The target is SH3 and cysteine-rich domain-containing protein 3-like, from Gnathostomata.

Target sequence: GPQCSSPPPLFRQGKIGEKIGYFPPNFIIRVRAGERVHKVTRSFVGNREIGQITLKKDQIVVQKGEEVNGYVKVYTGRKVGLFPVGFLQEI

Starting binder sequence: MSEEAEKVAEEFEKRVEEGAKKGKENVALLIKIKGEKYVMNMEDSVEEFLKAFSMFIKKYPAEDVEFIQVNGLTFDREKVKKLIEAIKQ

The predicted pose of the binder on its target:
């Protein structure tokens, strides 16, 4: 309708299909059995040399596996690494 | 598309845009469909993010989508129905 034309709802036809080269399912993580979803409550700059990941407050991540020495393995899509469990809140 | 669906879609888009103004790392969806959870983080622009979400969610009956959290704000089942109505328009 007319209300949708001024800033177009980005869900509408035409514009949505113009950049066909992405594979949307590749950007969506399915949470598997045993995995937990967290919100990052505090930003942390990880040391890549020891497998830590840098994340910022409010990012959503998926925990894979159990905590070891205060860290858990998390992933956000293409990035994976260890992150302090104390800076996560399960959602 | 109903006026209610249009308003919900605008609310959803605004929430995504507001998060993106703070940086794309502040934009994420948690989607629950028939007991399964899905997470989508913004890696590109708002436009590409919404396209990817739209393509994904269109594959499911609206009644199967339990809720969608956008940057921590929950759209309950009723709002989700309106959002999907707007997307499938």
């Amino acid at each position: 309708g007319p209300q949708c034309s001024s800033p177009p709802p980005l869900f509408r036809q035409g514009k949505i299909g113009e950049k066909i080269g992405y594979f949307p399912p590749n950007f969506i993580i399915r949470v598997r059995a045993g995995e937990r979803v967290h919100k990052v409550t505090r930003s942390f700059v990880g040391n890549r040399e020891i497998g830590q990941i840098t994340l910022k407050k409010d990012q959503i991540v998926v925990q894979k596996g159990e905590e070891v020495n205060g860290y858990v393995k998390v992933y956000t899509g293409r990035k994976v690494g260890l992150f302090p469990v104390g800076f996560l809140q399960e959602i | 598309m109903s006026e209610e669906a249009e308003k919900v879609a605008e609310e959803f888009e605004k929430r995504v845009e507001e998060g993106a103004k703070k940086g794309k790392e502040n934009v994420a969806l948690l989607i629950k469909i028939k007991g399964e959870k899905y997470v989508m983080n913004m890696e590109d622009s708002v436009e590409e993010f919404l396209k990817a979400f739209s393509m994904f969610i269109k594959k499911y009956p609206a009644e199967d989508v339990e809720f969608i959290q956008v940057n921590g704000l929950t759209f309950d089942r009723e709002k989700v129905k309106k959002l999907i109505e707007a997307i499938k328009q």

Nothing here is measured experimentally: all structures and binding effects are computational predictions.

## Design 1

The first mutation is N to R at position 41, in the binder's second strand. N41 hydrogen bonds to the backbone of target T76. Predicted affinity shows a large decline from the starting design, which remains the running best. No reliable bound arrangement emerges, perhaps because a long, charged arginine cannot fit where the compact amide sits.

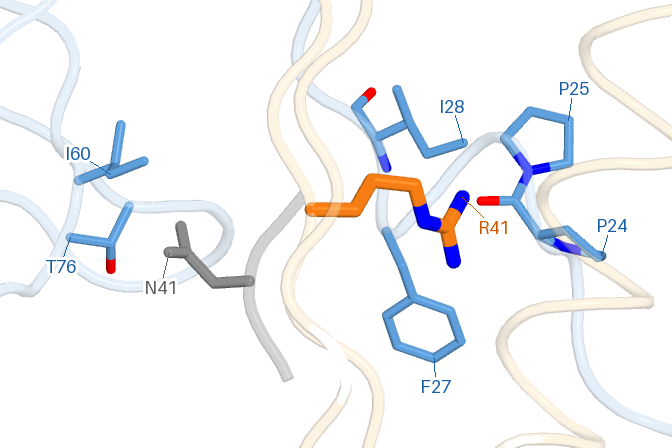
N to R at position 41, overlaid on the earlier pose near target F27, I60 and T76, with the old side chain gray, the new one orange and target residues blue. Here and below, any dashes link polar atoms that lie close in one sampled model; some don't hold up in repeat predictions, and the text doesn't count them.

## Design 2

The binder's first helix takes E to H at position 6 and E to L at position 17. E6 rests against target C4, while E17 makes no lasting contact. This pair tends to improve modelled binding and becomes the running best. H6 lies against target S6 and P7, and L17 stays out of contact. A ring may suit this proline-rich loop, but neither mutation is tested alone.

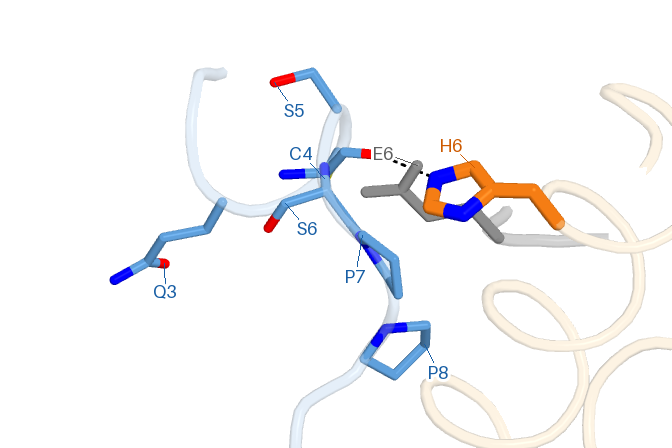
E to H at position 6, beside target C4, S6 and P7.

## Design 3

The second helix takes F to A at position 53 and F to I at position 56. F53 has no stable target contact in the running best, and F56 touches target I28. Introducing both decreases predicted affinity. I56 still reaches I28, and A53 remains off the interface. The binder gains contacts with target D58 and F11 but loses others with V62 and L10. Removing the aromatic rings may loosen the binder's core.

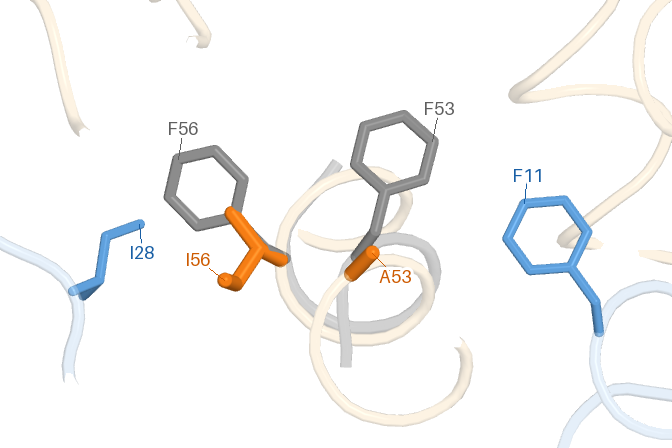
F to I at position 56 and F to A at position 53, with target F11 and I28.

## Design 4

The mutations are Y to E at position 38, in the second strand, and A to M at position 52, in the second helix. Y38 lies against target I28 and R30, and A52 against target F27. Modelled recognition is far poorer than in the running best, and the complex has no dependable structure. Losing the tyrosine ring or crowding F27 could each be responsible.

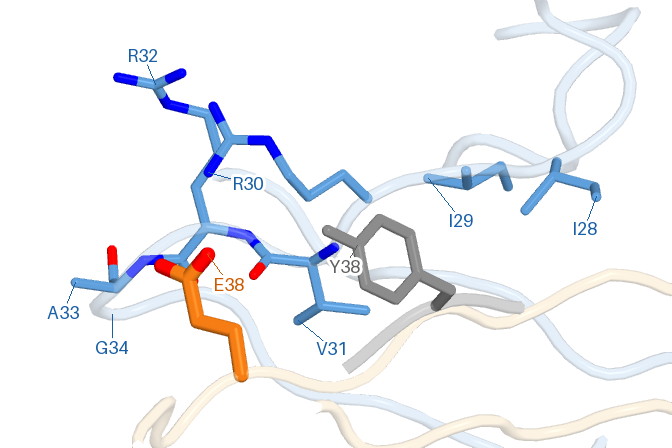
Y to E at position 38, overlaid on the earlier pose near target I28 and R30.

## Design 5

This design combines N to D at position 41 with L to I at position 50, in the second helix. In the running best, N41 hydrogen bonds to the backbone of target I60, and L50 covers target L10 and F11. Predicted affinity declines. I50 keeps those partners, while D41 shifts to target T76 and G77 and forms a backbone hydrogen bond with F27. Aspartate cannot donate asparagine's side-chain hydrogen bond, a plausible cost, though I50 may contribute.

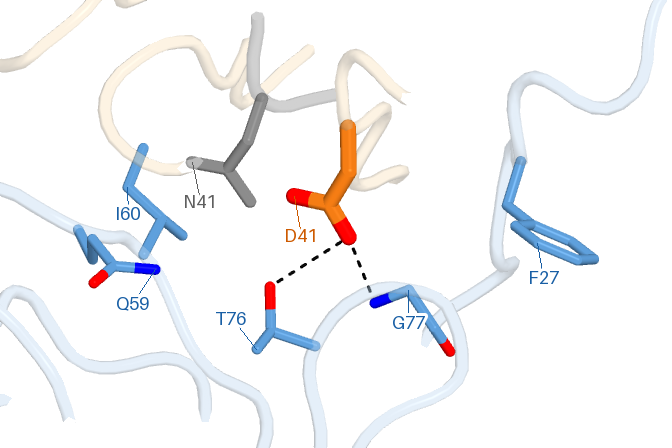
N to D at position 41, among target F27, I60, T76 and G77.

## Design 6

Consider V to P at position 39, in the second strand, with E to Y at position 47, in the second helix. V39 pairs its backbone with target I29 and nestles among target V37, I60 and V62; E47 has no regular partner. The combination greatly worsens predicted binding, leaving no trustworthy pose. Proline lacks a backbone NH and probably disrupts the pairing, although its effect is not separated from that of Y47.

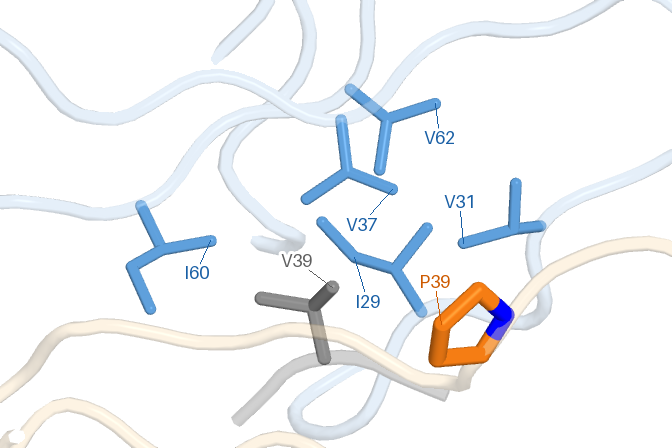
V to P at position 39, overlaid on the earlier pose near target I29, V37, I60 and V62.

## Design 7

The mutations are E to Y at position 25, in a loop, and M to P at position 40, in the second strand. E25 touches target K56 and Q59, and M40 touches target F27 and I28. Introducing them leaves computed affinity about unchanged, so the running best stands. Y25 loses its hold on the target, and P40 only grazes F27, I28 and G77. Neighbouring contacts rearrange, with binder E36 settling against target R30 and binder V39 against I29, which may compensate.

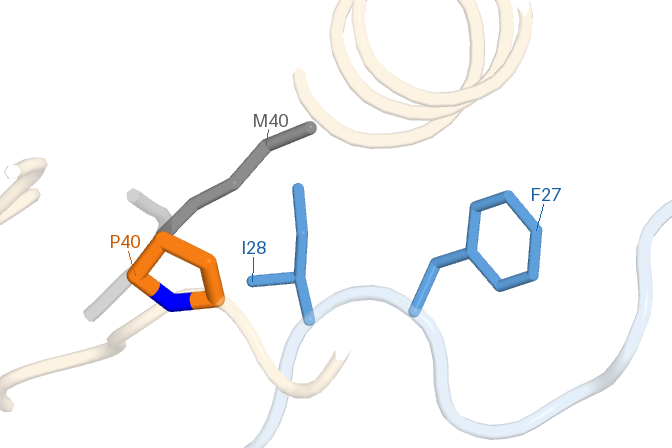
M to P at position 40, beside target F27 and I28.

## Design 8

Here H to E at position 6 accompanies S to A at position 54, in the second helix. H6 lies on target S6 and P7, and S54 skims target F11. Predicted recognition roughly equals that of the running best, which is retained. E6 forms a salt bridge with target R12, binder M1 also reaches R12, and A54 meets target I16. Histidine therefore seems replaceable, at least alongside A54.

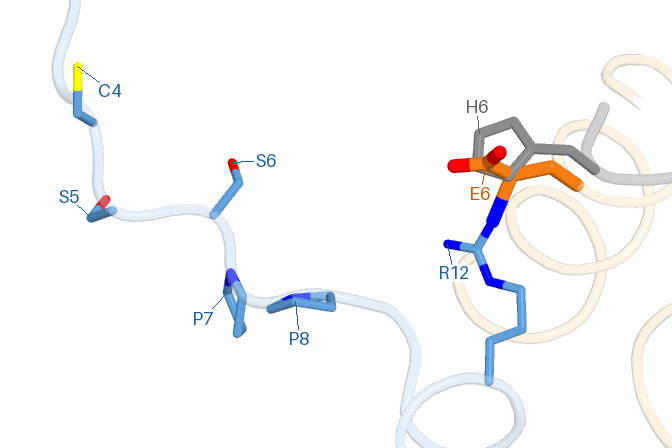
H to E at position 6, with target S6, P7 and R12.

## Design 9

The sole mutation is N to E at position 41, where N41 hydrogen bonds to the backbone of target I60. Predicted affinity falls below the running best. Much like aspartate, E41 instead contacts target T76 and hydrogen bonds to the backbones of F27 and G77. With arginine and both acids faring worse, this site appears to prefer a small, neutral amide.

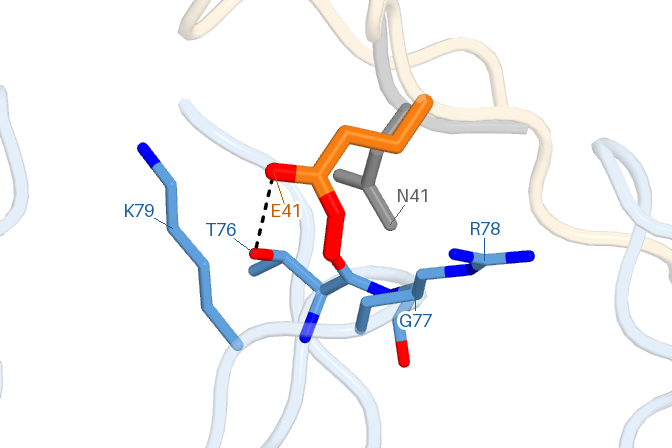
N to E at position 41, with the old binder overlaid on the new pose near target T76 and G77.

## Design 10

Consider E to L at position 10, in the first helix, with L to N at position 50. E10 touches target C4 and P8, and L50 touches target L10 and F11. The pair tends to leave modelled binding alone and is not kept. Binder L10 has no persistent contact, N50 retains only target L10, and H6 leaves target S6. These contacts may be peripheral, since losing them costs little.

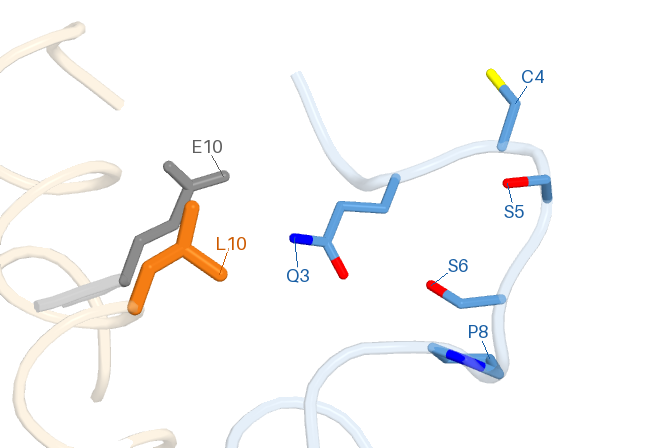
E to L at position 10, near target C4 and P8.

## Design 11

The mutations are Y to L at position 38 and E to L at position 48, in the second helix. Y38 spans target I28 and R30, while E48 touches target F23. Introducing the leucines decreases predicted affinity. L38 keeps both partners, L48 disengages, and binder V39 trades target V62 for I29. Leucine may replace only part of the ring's broad surface, though the lost F23 contact could also matter.

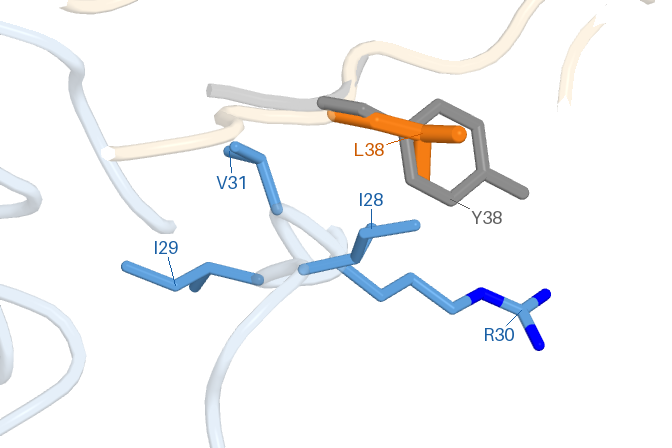
Y to L at position 38, against target I28 and R30.

## Design 12

This design pairs F to L at position 12, in the first helix, with F to I at position 56. F12 contacts target F11, and F56 contacts target I28. Modelled recognition is poorer than in the running best. Both replacements keep their partners, though H6 loses target S6. The smaller side chains may fill space less well. Both designs containing I56 decline, but each also removes another phenylalanine.

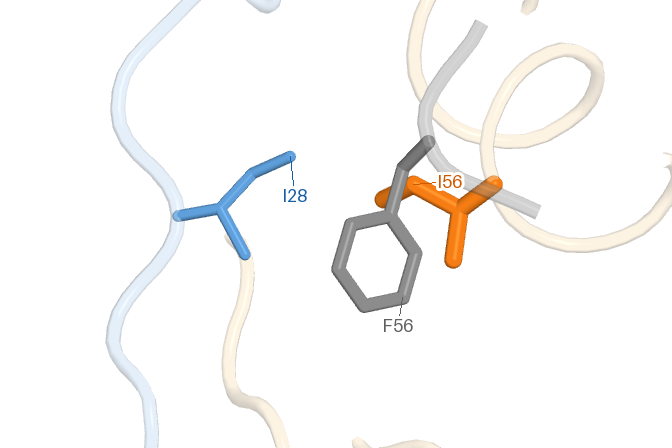
F to I at position 56, beside target I28.

## Design 13

The only mutation is Y to Q at position 38, whose ring lies across target I28 and R30. Predicted affinity drops steeply from the running best, and no convincing complex forms. This isolates position 38 as important. Glutamine and glutamate both accompany loss of the pose while leucine preserves it, suggesting a need for nonpolar surface, preferably aromatic.

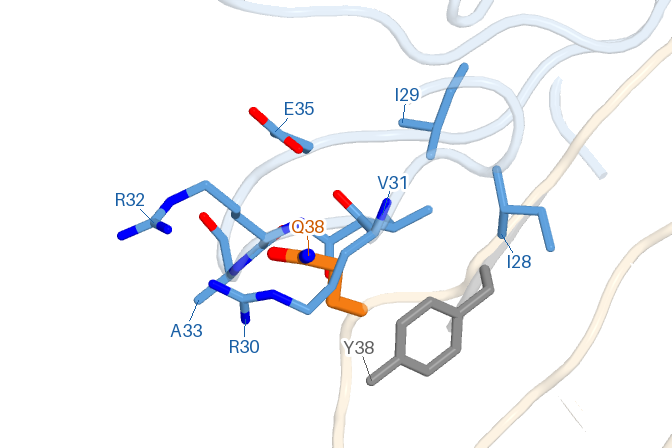
Y to Q at position 38, overlaid on the earlier pose near target I28 and R30.

## Design 14

Consider A to S at position 28, in the first strand, with A to G at position 52. A28 touches target I60, and A52 touches target F27. Together they improve predicted binding and are carried into the running best. S28 stays on I60, G52 just brushes target N26, and H6 loses target S6. The contacts do not explain the gain, and neither mutation can be credited alone.

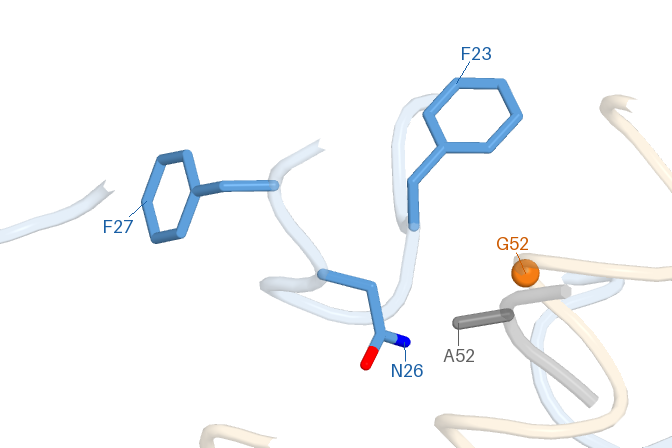
A to G at position 52, near target F23, N26 and F27.

## Design 15

The mutation is G to R at position 72, a binder loop site with no consistent target contact. Introducing it increases computed affinity, making this the running best. R72 forms a salt bridge with target D58, despite the like charge of target K39 nearby. Binder E25 gains a backbone hydrogen bond to target Q59, while binder S28 touches Q59 and hydrogen bonds to the I60 backbone. The salt bridge probably helps seat this edge of the interface.

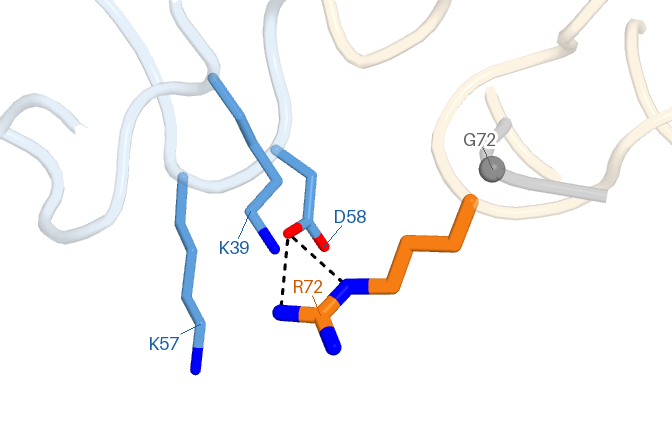
G to R at position 72, with target K39, K57 and D58.

## Design 16

The mutations are S to H at position 28 and S to L at position 54. S28 touches target Q59 and I60 and hydrogen bonds to the latter's backbone; S54 skims target F11. Predicted recognition is much poorer than in the running best. L54 reaches F11 and I16, but H28 keeps only its packing on I60. Binder E25 loses its hydrogen bond to Q59, and N41 and E43 lose contacts with target T76. Added bulk at either site may push the binder out of place.

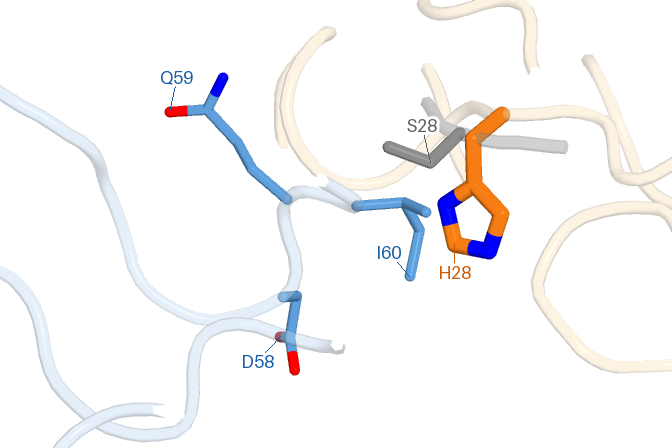
S to H at position 28, beside target D58, Q59 and I60.

## Design 17

The third helix takes V to A at position 80, where V80 makes no sustained target contact. Predicted affinity declines from the running best. A80 is also out of contact, yet binder E25 and S28 lose interactions with target Q59, and N41 no longer rests on T76. The effect is presumably indirect, through weaker packing within the binder.

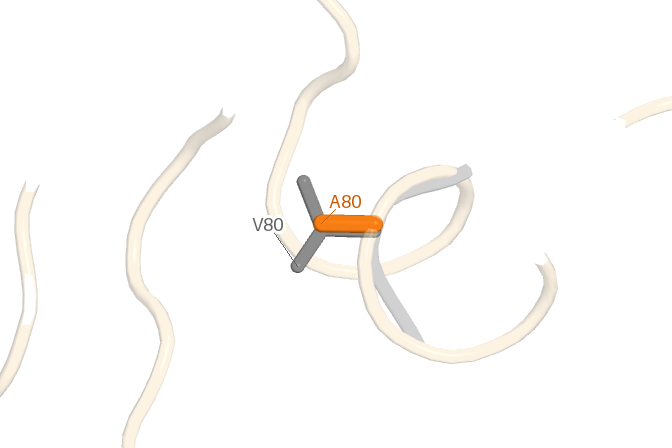
V to A at position 80, with no target residue close enough to draw.

## Design 18

Consider L to I at position 29, in the first strand, with Q to I at position 69, in the third. Both original residues graze target I60, and Q69 also grazes target I91. The pair tends to worsen modelled binding. Binder I29 still hardly meets I60, and I69 loses contact. Binder L30 gains target V37 and M40 gains F27, but N41 stops resting on T76. These small shifts offer no clear explanation.

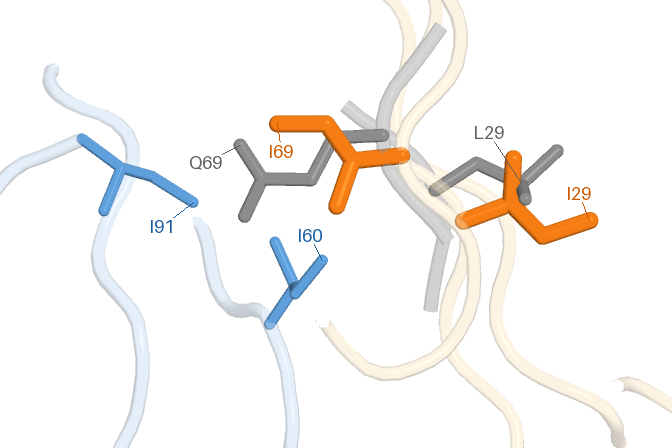
Q to I at position 69 and L to I at position 29, with target I60 and I91.

## What the target wants

The best overall is design 15, predicted to bind far better than the start, with a confidently modelled interface. It carries E to H at position 6, E to L at position 17, A to S at position 28, A to G at position 52 and G to R at position 72.

Final binder sequence: MSEEAHKVAEEFEKRVLEGAKKGKENVSLLIKIKGEKYVMNMEDSVEEFLKGFSMFIKKYPAEDVEFIQVNRLTFDREKVKKLIEAIKQ

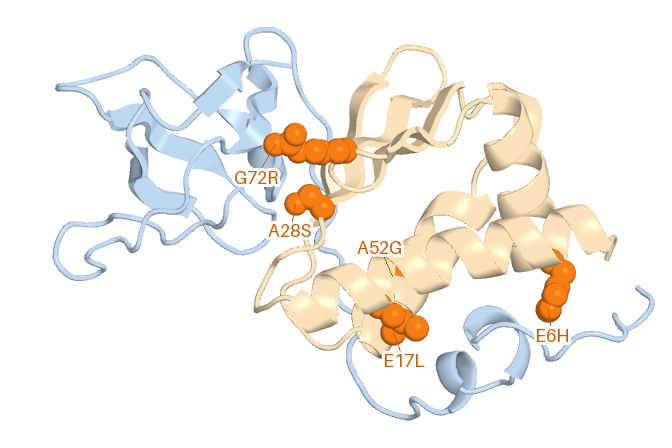
The final complex, with the target pale blue, the binder pale orange and side chains that differ from the start as orange spheres.

The predictions favor an interface centred on the binder's second strand, with the backbones of K37 and V39 paired to target V31 and I29. They favor an aromatic ring at position 38 over target I28 and R30, a compact nonpolar residue at 39 against target I60 and V62, and a neutral amide at 41 near the target I60 and T76 backbones. Around this centre, they favor arginine at 72 for target D58 and, less certainly, small residues at 28 and 52 and phenylalanine at 56. Binder positions 6, 10, 25 and 40 appear more tolerant.

The predictions argue against glutamine or glutamate at 38, charge at 41 and trimming V80. On the evidence of paired mutations only, they also discourage proline at 39, added bulk at 28 and 54 together, and shrinking the phenylalanines in the binder's helices.